Reading a Binding Surface: An Antibody Fv on Acyl Carrier Protein

The surface this binder covers lies on a bacterial acyl carrier protein, the small protein that carries growing fatty acyl chains during lipid synthesis. The patch combines the start of the chain, its tail end, a short loop and the faces of nearby helices. It is rich in acidic side chains, with a lysine among them and a few small or greasy residues between. The binder is an antibody Fv, a heavy chain variable domain (HC) paired with a light chain variable domain (LC). Every structure and every binding outcome below is computed from predicted complexes; none is measured.

The target sequence is: MSQVNQRVRQLLSDVLGVPVEQIGEKATRDDFQNWDSAANVQLLMAIEGEFGVTLSVDDAADLLSVELIVAILTERGVS

The starting design is: VH: EVQLQQSGPELVKPGASVKISCKTSGYTFTSHDIYWVKQSLGKSLEWIGGNLIGIGRTTYKQFFKGKATLTVDKSSSTAYMELRSLTSEDSAVYYCARESSESFEVMDFWGQGTSVTVSS VL: DIVMTQSQKFMSTSVGDRVSVTCKSSQNINNFLAWYQQKPGQSPKALIYSASTRFSGVPDHFTGSGSGTDFTLTISNVQSADLAEYFCQQYFDDPPTFGGGTKLEIK

This is the structural model for those sequences.
Amino acid sequence: MSQVNQRVRQLLSDVLGVPVEQIGEKATRDDFQNWDSAANVQLLMAIEGEFGVTLSVDDAADLLSVELIVAILTERGVS
Amino acid sequence: EVQLQQSGPELVKPGASVKISCKTSGYTFTSHDIYWVKQSLGKSLEWIGGNLIGIGRTTYKQFFKGKATLTVDKSSSTAYMELRSLTSEDSAVYYCARESSESFEVMDFWGQGTSVTVSS
Amino acid sequence: DIVMTQSQKFMSTSVGDRVSVTCKSSQNINNFLAWYQQKPGQSPKALIYSASTRFSGVPDHFTGSGSGTDFTLTISNVQSADLAEYFCQQYFDDPPTFGGGTKLEIK
Repeated sequence: MSQVNQRVRQLLSDVLGVPVEQIGEKATRDDFQNWDSAANVQLLMAIEGEFGVTLSVDDAADLLSVELIVAILTERGVS
Repeated sequence: EVQLQQSGPELVKPGASVKISCKTSGYTFTSHDIYWVKQSLGKSLEWIGGNLIGIGRTTYKQFFKGKATLTVDKSSSTAYMELRSLTSEDSAVYYCARESSESFEVMDFWGQGTSVTVSS
Repeated sequence: DIVMTQSQKFMSTSVGDRVSVTCKSSQNINNFLAWYQQKPGQSPKALIYSASTRFSGVPDHFTGSGSGTDFTLTISNVQSADLAEYFCQQYFDDPPTFGGGTKLEIK
């Protein structure tokens, strides 16, 4: 799981333009002002591309924290 | 002081269910996940799954899906694991453990263990 | 699942010695490795995370090393209180998995 967590944080770093070292393993959307709806559209596409998955509408609505994203990916068979 | 206090030993017949409690104190319950680990006599530790408390989700090792059910009661800062349809292969010591602040999926504080013995 | 192998099930040593407990993973896990100590009749206690970083309060005679697939827990100046079983654990991929353990006996 830690390699998935690390990869998610890197994607979020790329999307937000924030150094990955500033993104905690349990970082939330509230931690970053630029983590808005537009960023989440970019993040969704980045996640789907990086992990080879297609997220449901409900999954996409839950892109609210690193931990929740990792949990969703685990449920979709990413390890 | 961080403590995880587990419920007492269980001696049960095959086919029964048990529910193990893990009452936490000394920290904010929702700030750390709780993992569950099985240790059979003379064997290694086996990760069962986790209560991902802050996000309201559970995760399971595939083998334990259908065997274990993980729940929480936030008002009492208590995590639970229910084991169903017990067989002699389920006889083990079961631990709850807190995810560390330092590293994902590493467990810094452990409960004292709950012995489950399944006998005919 | 990632298989963690501790090839030495038992080790015997004397107070004051230096011993090394080894752990090998079935694939590269970078530094996502932890070590636990379990004294007789007790629950496990976390010693090391990230292969080499001690948890707060862990004596400095415990040293972790390695990366990739080969990892070592070194116990220098062994003390009678170090009588325990030692487990490695990977947390690179789910499910987290543990080594079979190494029982350290002190004679």

Residues are numbered sequentially along each chain, not by an antibody scheme. In the starting model, the heavy chain meets the charged part of the patch. HC R57 forms salt bridges with target D62 and E75 and packs against L68, while HC D33 and HC E99 each pair with target K26, though both also sit near the like-charged E67. HC I55 packs on E67 and L68, and HC F104 on M1. The light chain covers the start of the target: LC F32 and LC Y91 pack on S2, LC F92 and LC D93 reach Q3, and LC D94 touches M1. Each trial below alters the running best, which at first is this starting design.

Trial 1 makes one substitution, LC Y91F, in CDR-L3. Note re Y91F: it is predicted to leave affinity for the target as is. Y91 packs on target S2 and hydrogen-bonds to it through its backbone, and F91 does the same. The likely reason is that the lost hydroxyl had no contact of its own here. HC E105 loses its packing on M1, with no visible cost. The running best stays unchanged.

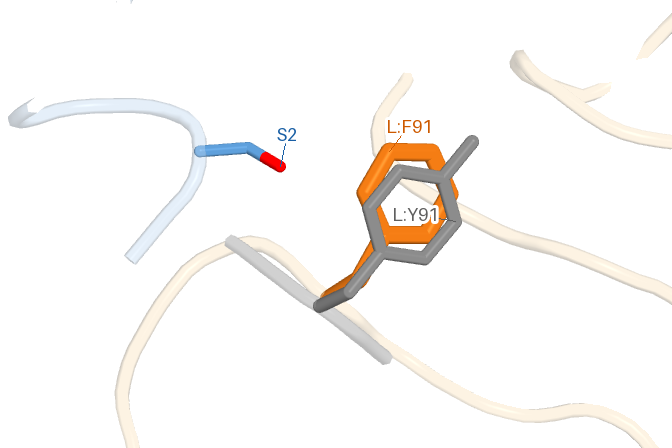
LC Y91F beside target S2, with the old side chain in gray, the new one in orange and the target's residues in blue. Each close-up shows one of several predicted models, with close polar atoms joined by dashes; some don't hold up in repeat predictions, and the text doesn't count them.

Trial 2 makes the substitution HC R57G in CDR-H2. In silico, R57G should lower affinity for the target by a large margin. R57 holds salt bridges with target D62 and E75 and packs on L68; with glycine, the model no longer places the complex with confidence. Glycine has no side chain, so it can offer neither the charge nor the packing, which probably accounts for the fall. The running best keeps R57.

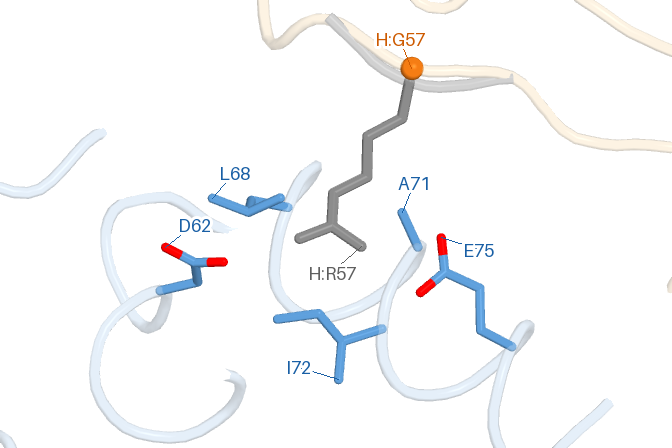
HC R57G, laid onto the pose of the earlier design, near target D62, L68, A71, I72 and E75.

Trial 3 makes the substitution HC L52F, also in CDR-H2. Our calculations indicate that L52F strongly disfavors complex formation with the target. L52 only grazes target E67 and A71, yet with phenylalanine the predicted pose becomes unreliable. The aromatic ring is bulkier than leucine's side chain, so crowding is a possible cause, but such light contacts cannot confirm it. L52 stays in the running best.

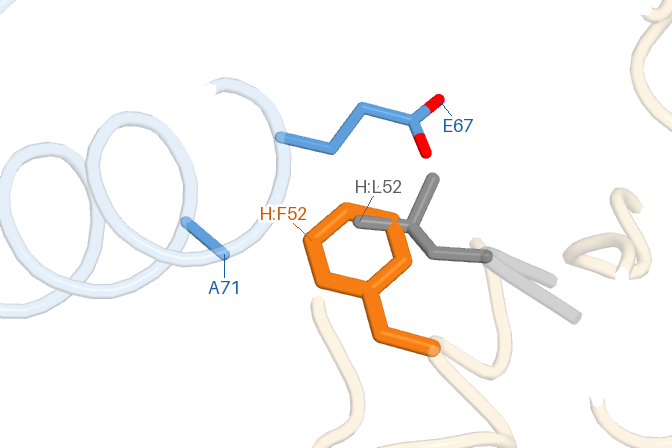
HC L52F near target E67 and A71.

Trial 4 pairs HC S31K in CDR-H1 with HC I55V in CDR-H2. Think of the pair as a predicted neutral edit for binding. Residue 31 lies at the edge of target K26 and makes only slight contact as either serine or lysine. I55 packs on target E67 and L68, and V55 keeps both contacts, presumably because valine is also greasy and only a little smaller. Neither substitution is carried forward.

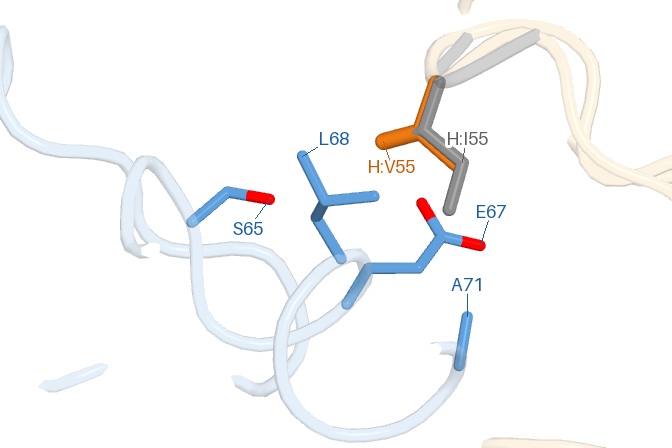
HC I55V near target S65, E67, L68 and A71.

Trial 5 combines HC L52I and HC R57K, both in CDR-H2. Note re L52I with R57K: the pair is predicted to weaken affinity for the target greatly. Before the change, L52 brushes E67 and A71 while R57 bridges D62 and E75; afterwards neither new residue has a dependable position. Lysine keeps the positive charge, so loss of charge cannot be the explanation, and the trial does not show which substitution does the harm. The running best retains L52 and R57.

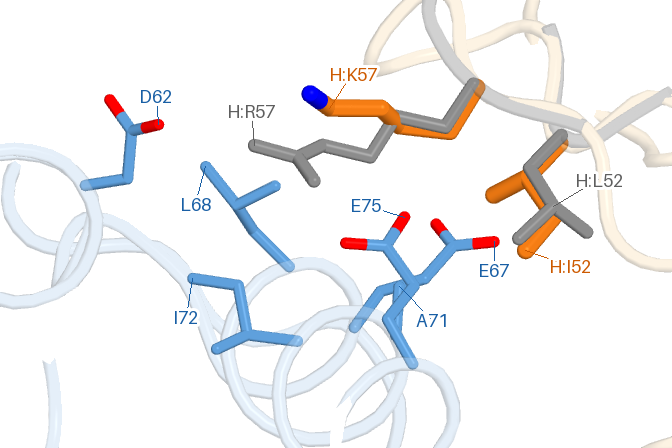
HC R57K and HC L52I, laid onto the pose of the earlier design, near target D62, E67, L68, A71, I72 and E75.

Trial 6 makes the substitution HC D33L in CDR-H1. In silico, D33L should lower affinity for the target, again by a large margin. D33 forms a salt bridge with target K26, although it also sits close to the like-charged E67. With leucine, the model loses confidence in how the two proteins meet. Leucine is nonpolar and can make neither a salt bridge nor a hydrogen bond, a plausible reason for the loss between two charged neighbors. D33 remains.

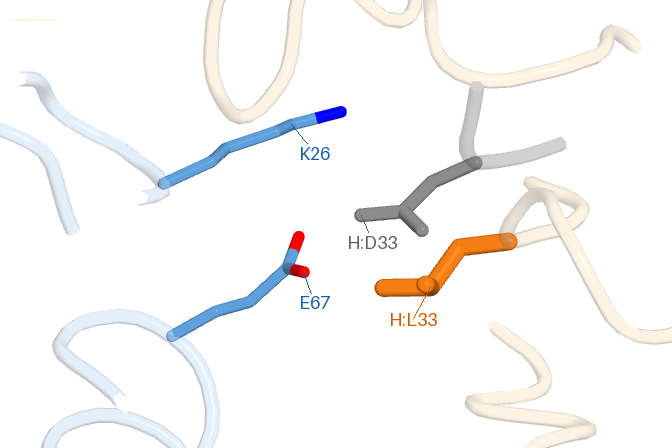
HC D33L near target K26 and E67.

Trial 7 combines HC F104Y in CDR-H3 with LC Y91F. Our calculations indicate that the pair is neutral toward complex formation with the target. Y104 packs on target M1 and keeps its backbone hydrogen bond to E25, just as F104 does. F91 holds its backbone bonds to S2 but no longer packs there, HC E105 loses M1, and HC R57 gains packing on E75. Tyrosine retains the aromatic ring of phenylalanine, which may be why position 104 behaves so similarly. Neither substitution is kept.

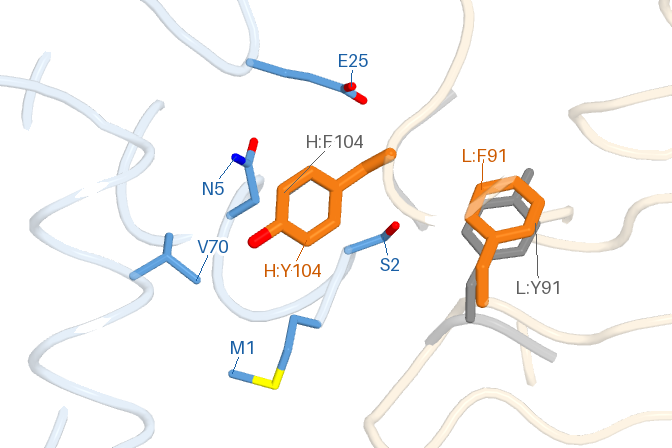
HC F104Y and LC Y91F near target M1, S2, N5, E25 and V70.

Trial 8 makes the substitution HC F104M. Think of F104M as a predicted upgrade to binding. F104 packs on target M1; M104 instead packs on E25, K26 and E67, while the backbone bond to E25 persists. HC S31 gains a backbone hydrogen bond to K26, whereas HC E105 loses M1 and LC D93 loses S79. Methionine's side chain is more flexible than an aromatic ring, which may help it settle among these residues. The running best now carries HC M104.

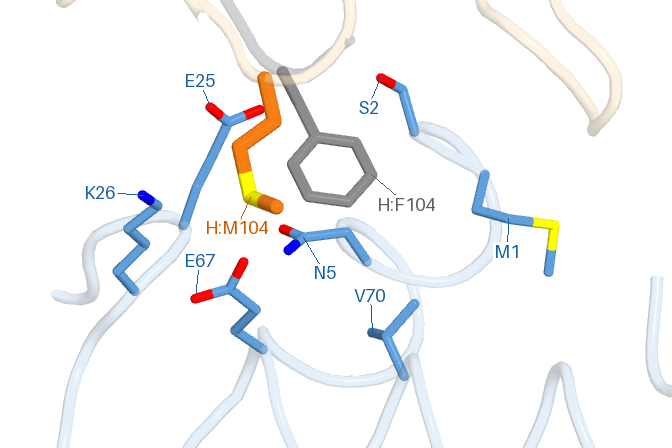
HC F104M near target M1, S2, N5, E25, K26, E67 and V70.

Trial 9 combines LC N30E in CDR-L1 with LC F92Y in CDR-L3. Note re N30E with F92Y: the pair is predicted to improve affinity for the target. N30 has no steady contact with the target, and E30 gains only a faint one with Q6. Residue 92 keeps its backbone bonds to S2 and Q3 and its packing on Q3 in either form. These contacts do not explain the gain, nor can it be assigned to one substitution. Both E30 and Y92 join the running best.

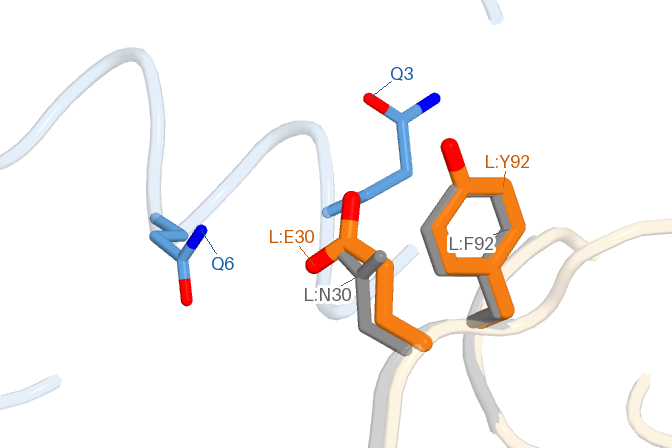
LC F92Y and LC N30E near target Q3 and Q6.

Trial 10 combines LC F32M in CDR-L1 with LC D94H in CDR-L3. In silico, the pair should not alter affinity for the target. F32 packs on target S2, and M32 extends that packing to Q3 and Q6. D94 packs on M1 and hydrogen-bonds to its backbone; H94 gives up that bond, still packs on M1 and adds T74. LC Y91 also loses a backbone bond to S2, so gains and losses may simply offset each other. The running best keeps F32 and D94.

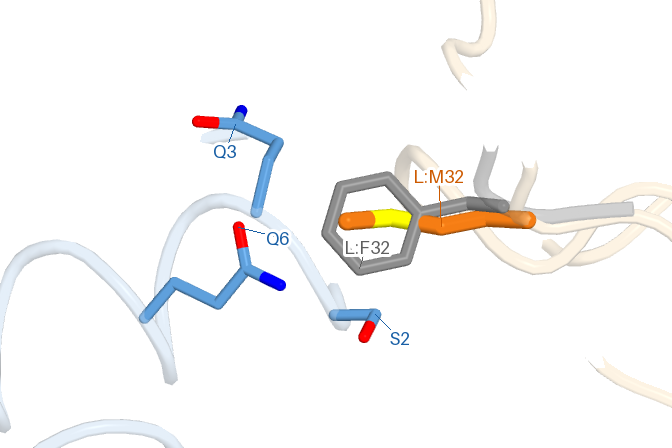
LC F32M near target S2, Q3 and Q6.

Trial 11 combines HC R57M, HC M104F and LC D93S. Our calculations indicate that the trio disfavors complex formation with the target. M57 packs on A71 but has lost the salt bridges to D62 and E75. F104 gives up the packing on E25, K26 and E67, though its backbone bonds to S2 and E25. S93 drops D93's hydrogen bond to Q3 and touches M1 and S79 only lightly, and HC S31 loses its bond to K26. Methionine's lack of charge at position 57 is a likely contributor, but the shares cannot be separated. None of the three is carried forward.

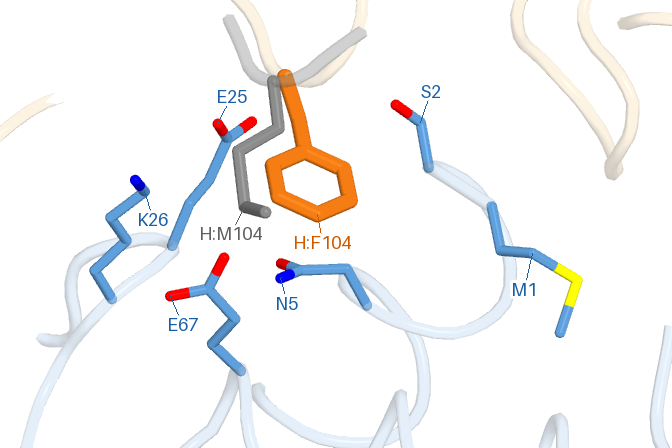
HC M104F near target M1, S2, N5, E25, K26 and E67.

Trial 12 combines LC F32P and LC D94R. Think of the pair as a predicted downgrade to binding, and a large one. F32 had packed on S2, and D94 had packed on M1 and bonded to its backbone; with proline and arginine in place, no trustworthy arrangement emerges. Proline is rigid and arginine reverses the charge of aspartate, so either could be at fault, and nothing here separates them. F32 and D94 stay.

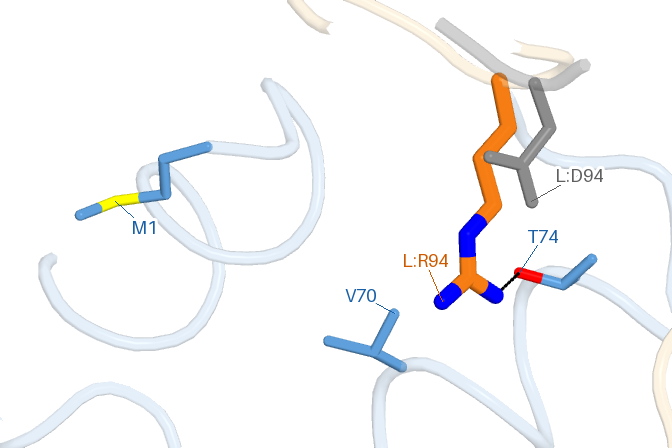
LC D94R near target M1, V70 and T74.

Trial 13 combines HC R57T, HC S103A and LC Y92I. Note re this trio: it is predicted to weaken affinity for the target severely. R57 had its salt bridges to D62 and E75, S103 only skimmed E25, and Y92 bonded through its backbone to S2 and Q3 while packing on Q3. The model cannot settle where the replacements lie. Threonine is short and uncharged, so it cannot replace the salt bridges, a probable part of the loss, though the other two may contribute. The running best is unchanged.

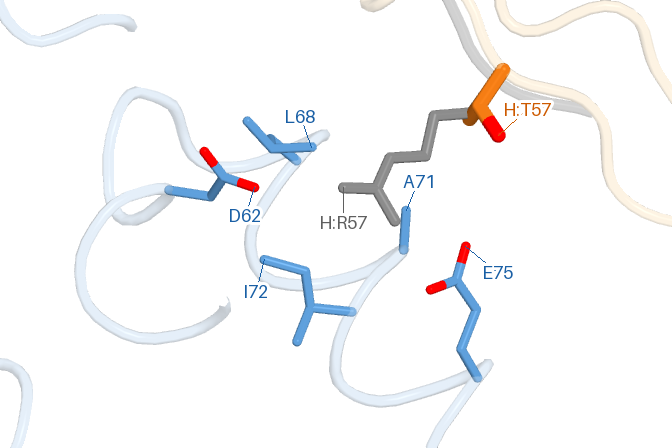
HC R57T, laid onto the pose of the earlier design, near target D62, L68, A71, I72 and E75.

Trial 14 combines LC F32M, LC D93N and LC D94H. In silico, the trio should raise affinity for the target. M32 again packs on S2, Q3 and Q6, and H94 on M1, T74 and S79. N93 keeps the hydrogen bond to Q3 and now packs on S79, while LC Y91 gains a backbone bond to M1. Trial 10 tested F32M and D94H on this same running best without a gain, so the improvement appears to depend on adding D93N in their company. Asparagine is uncharged but still polar, which may suit this spot. All three enter the running best.

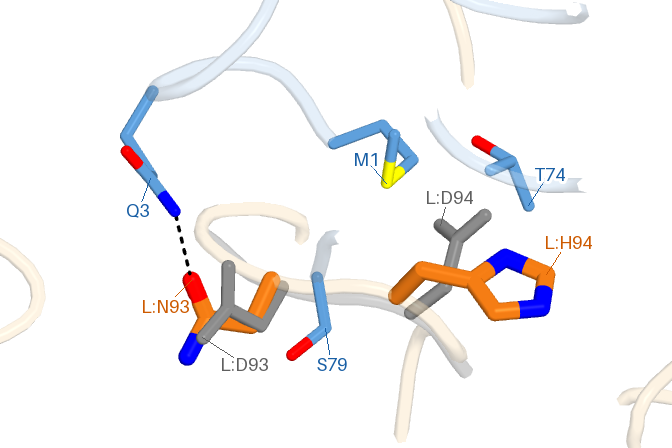
LC D93N and LC D94H near target M1, Q3, T74 and S79.

Trial 15 combines HC D33N with LC Y92H. Our calculations indicate that the pair favors complex formation with the target. N33 gives up the salt bridge with K26 and hydrogen-bonds to E67 instead. H92 keeps its packing and backbone bonding with Q3 but loses the backbone bonds to M1 and S2. LC N93 shifts its hydrogen bond from Q3 to the backbone of S79, and HC E99 now registers as close to the like-charged E67. Removing D33's negative charge beside E67 may help, but the two substitutions were not tested apart. Both are carried forward.

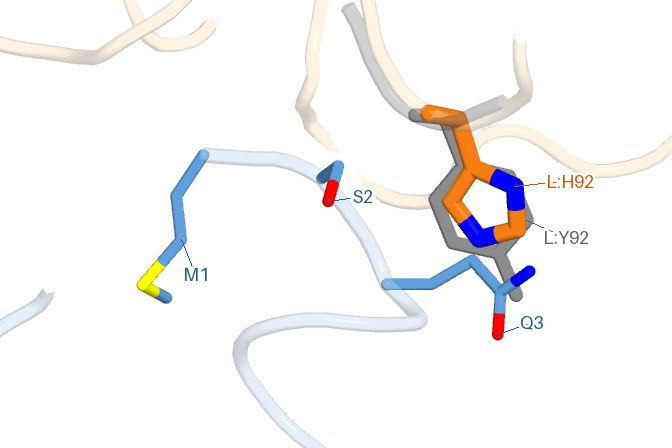
LC Y92H near target M1, S2 and Q3.

The overall best design is therefore the one from trial 15, predicted to bind far better than the start. It differs by HC D33N and F104M, and by LC N30E, F32M, F92H, D93N and D94H.

The final design is: VH: EVQLQQSGPELVKPGASVKISCKTSGYTFTSHNIYWVKQSLGKSLEWIGGNLIGIGRTTYKQFFKGKATLTVDKSSSTAYMELRSLTSEDSAVYYCARESSESMEVMDFWGQGTSVTVSS VL: DIVMTQSQKFMSTSVGDRVSVTCKSSQNIENMLAWYQQKPGQSPKALIYSASTRFSGVPDHFTGSGSGTDFTLTISNVQSADLAEYFCQQYHNHPPTFGGGTKLEIK

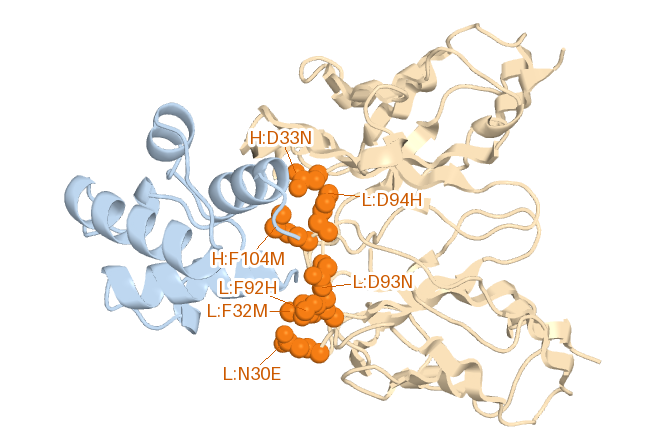
The whole final complex, with the target in pale blue, the binder in pale orange and the side chains that differ from the start as orange spheres.

What does this target want from a binder? The predictions favor, above all, arginine at HC 57, facing target D62 and E75. Glycine alone brings a large predicted loss, and lysine, methionine and threonine all appear in combinations that fall. HC 33 favors a polar side chain between K26 and E67: aspartate serves, asparagine appears in a better pair, and leucine fails. HC E99 pairs with K26 throughout but is never varied. At HC 104, flexible methionine is favored over phenylalanine beside E25, K26 and E67. HC 52 is best left as leucine, since phenylalanine is strongly disfavored and isoleucine was tried only alongside R57K. HC 55 needs a modest greasy side chain against E67 and L68.

On the light chain, position 32 accepts phenylalanine or methionine against S2, while proline appears only in a failing pair. Positions 91 and 92 bond largely through their backbones: phenylalanine does as well as tyrosine at 91, and histidine at 92 belongs to the best design. Asparagine at 93 looks helpful alongside M32 and H94, near Q3 and S79. Position 94 tolerates aspartate or histidine, with arginine a doubtful choice. In short, the predictions favor keeping the positive charge that meets the acidic helix residues, keeping polarity near K26 and E67, and avoiding bulk or rigidity where the fit may be close.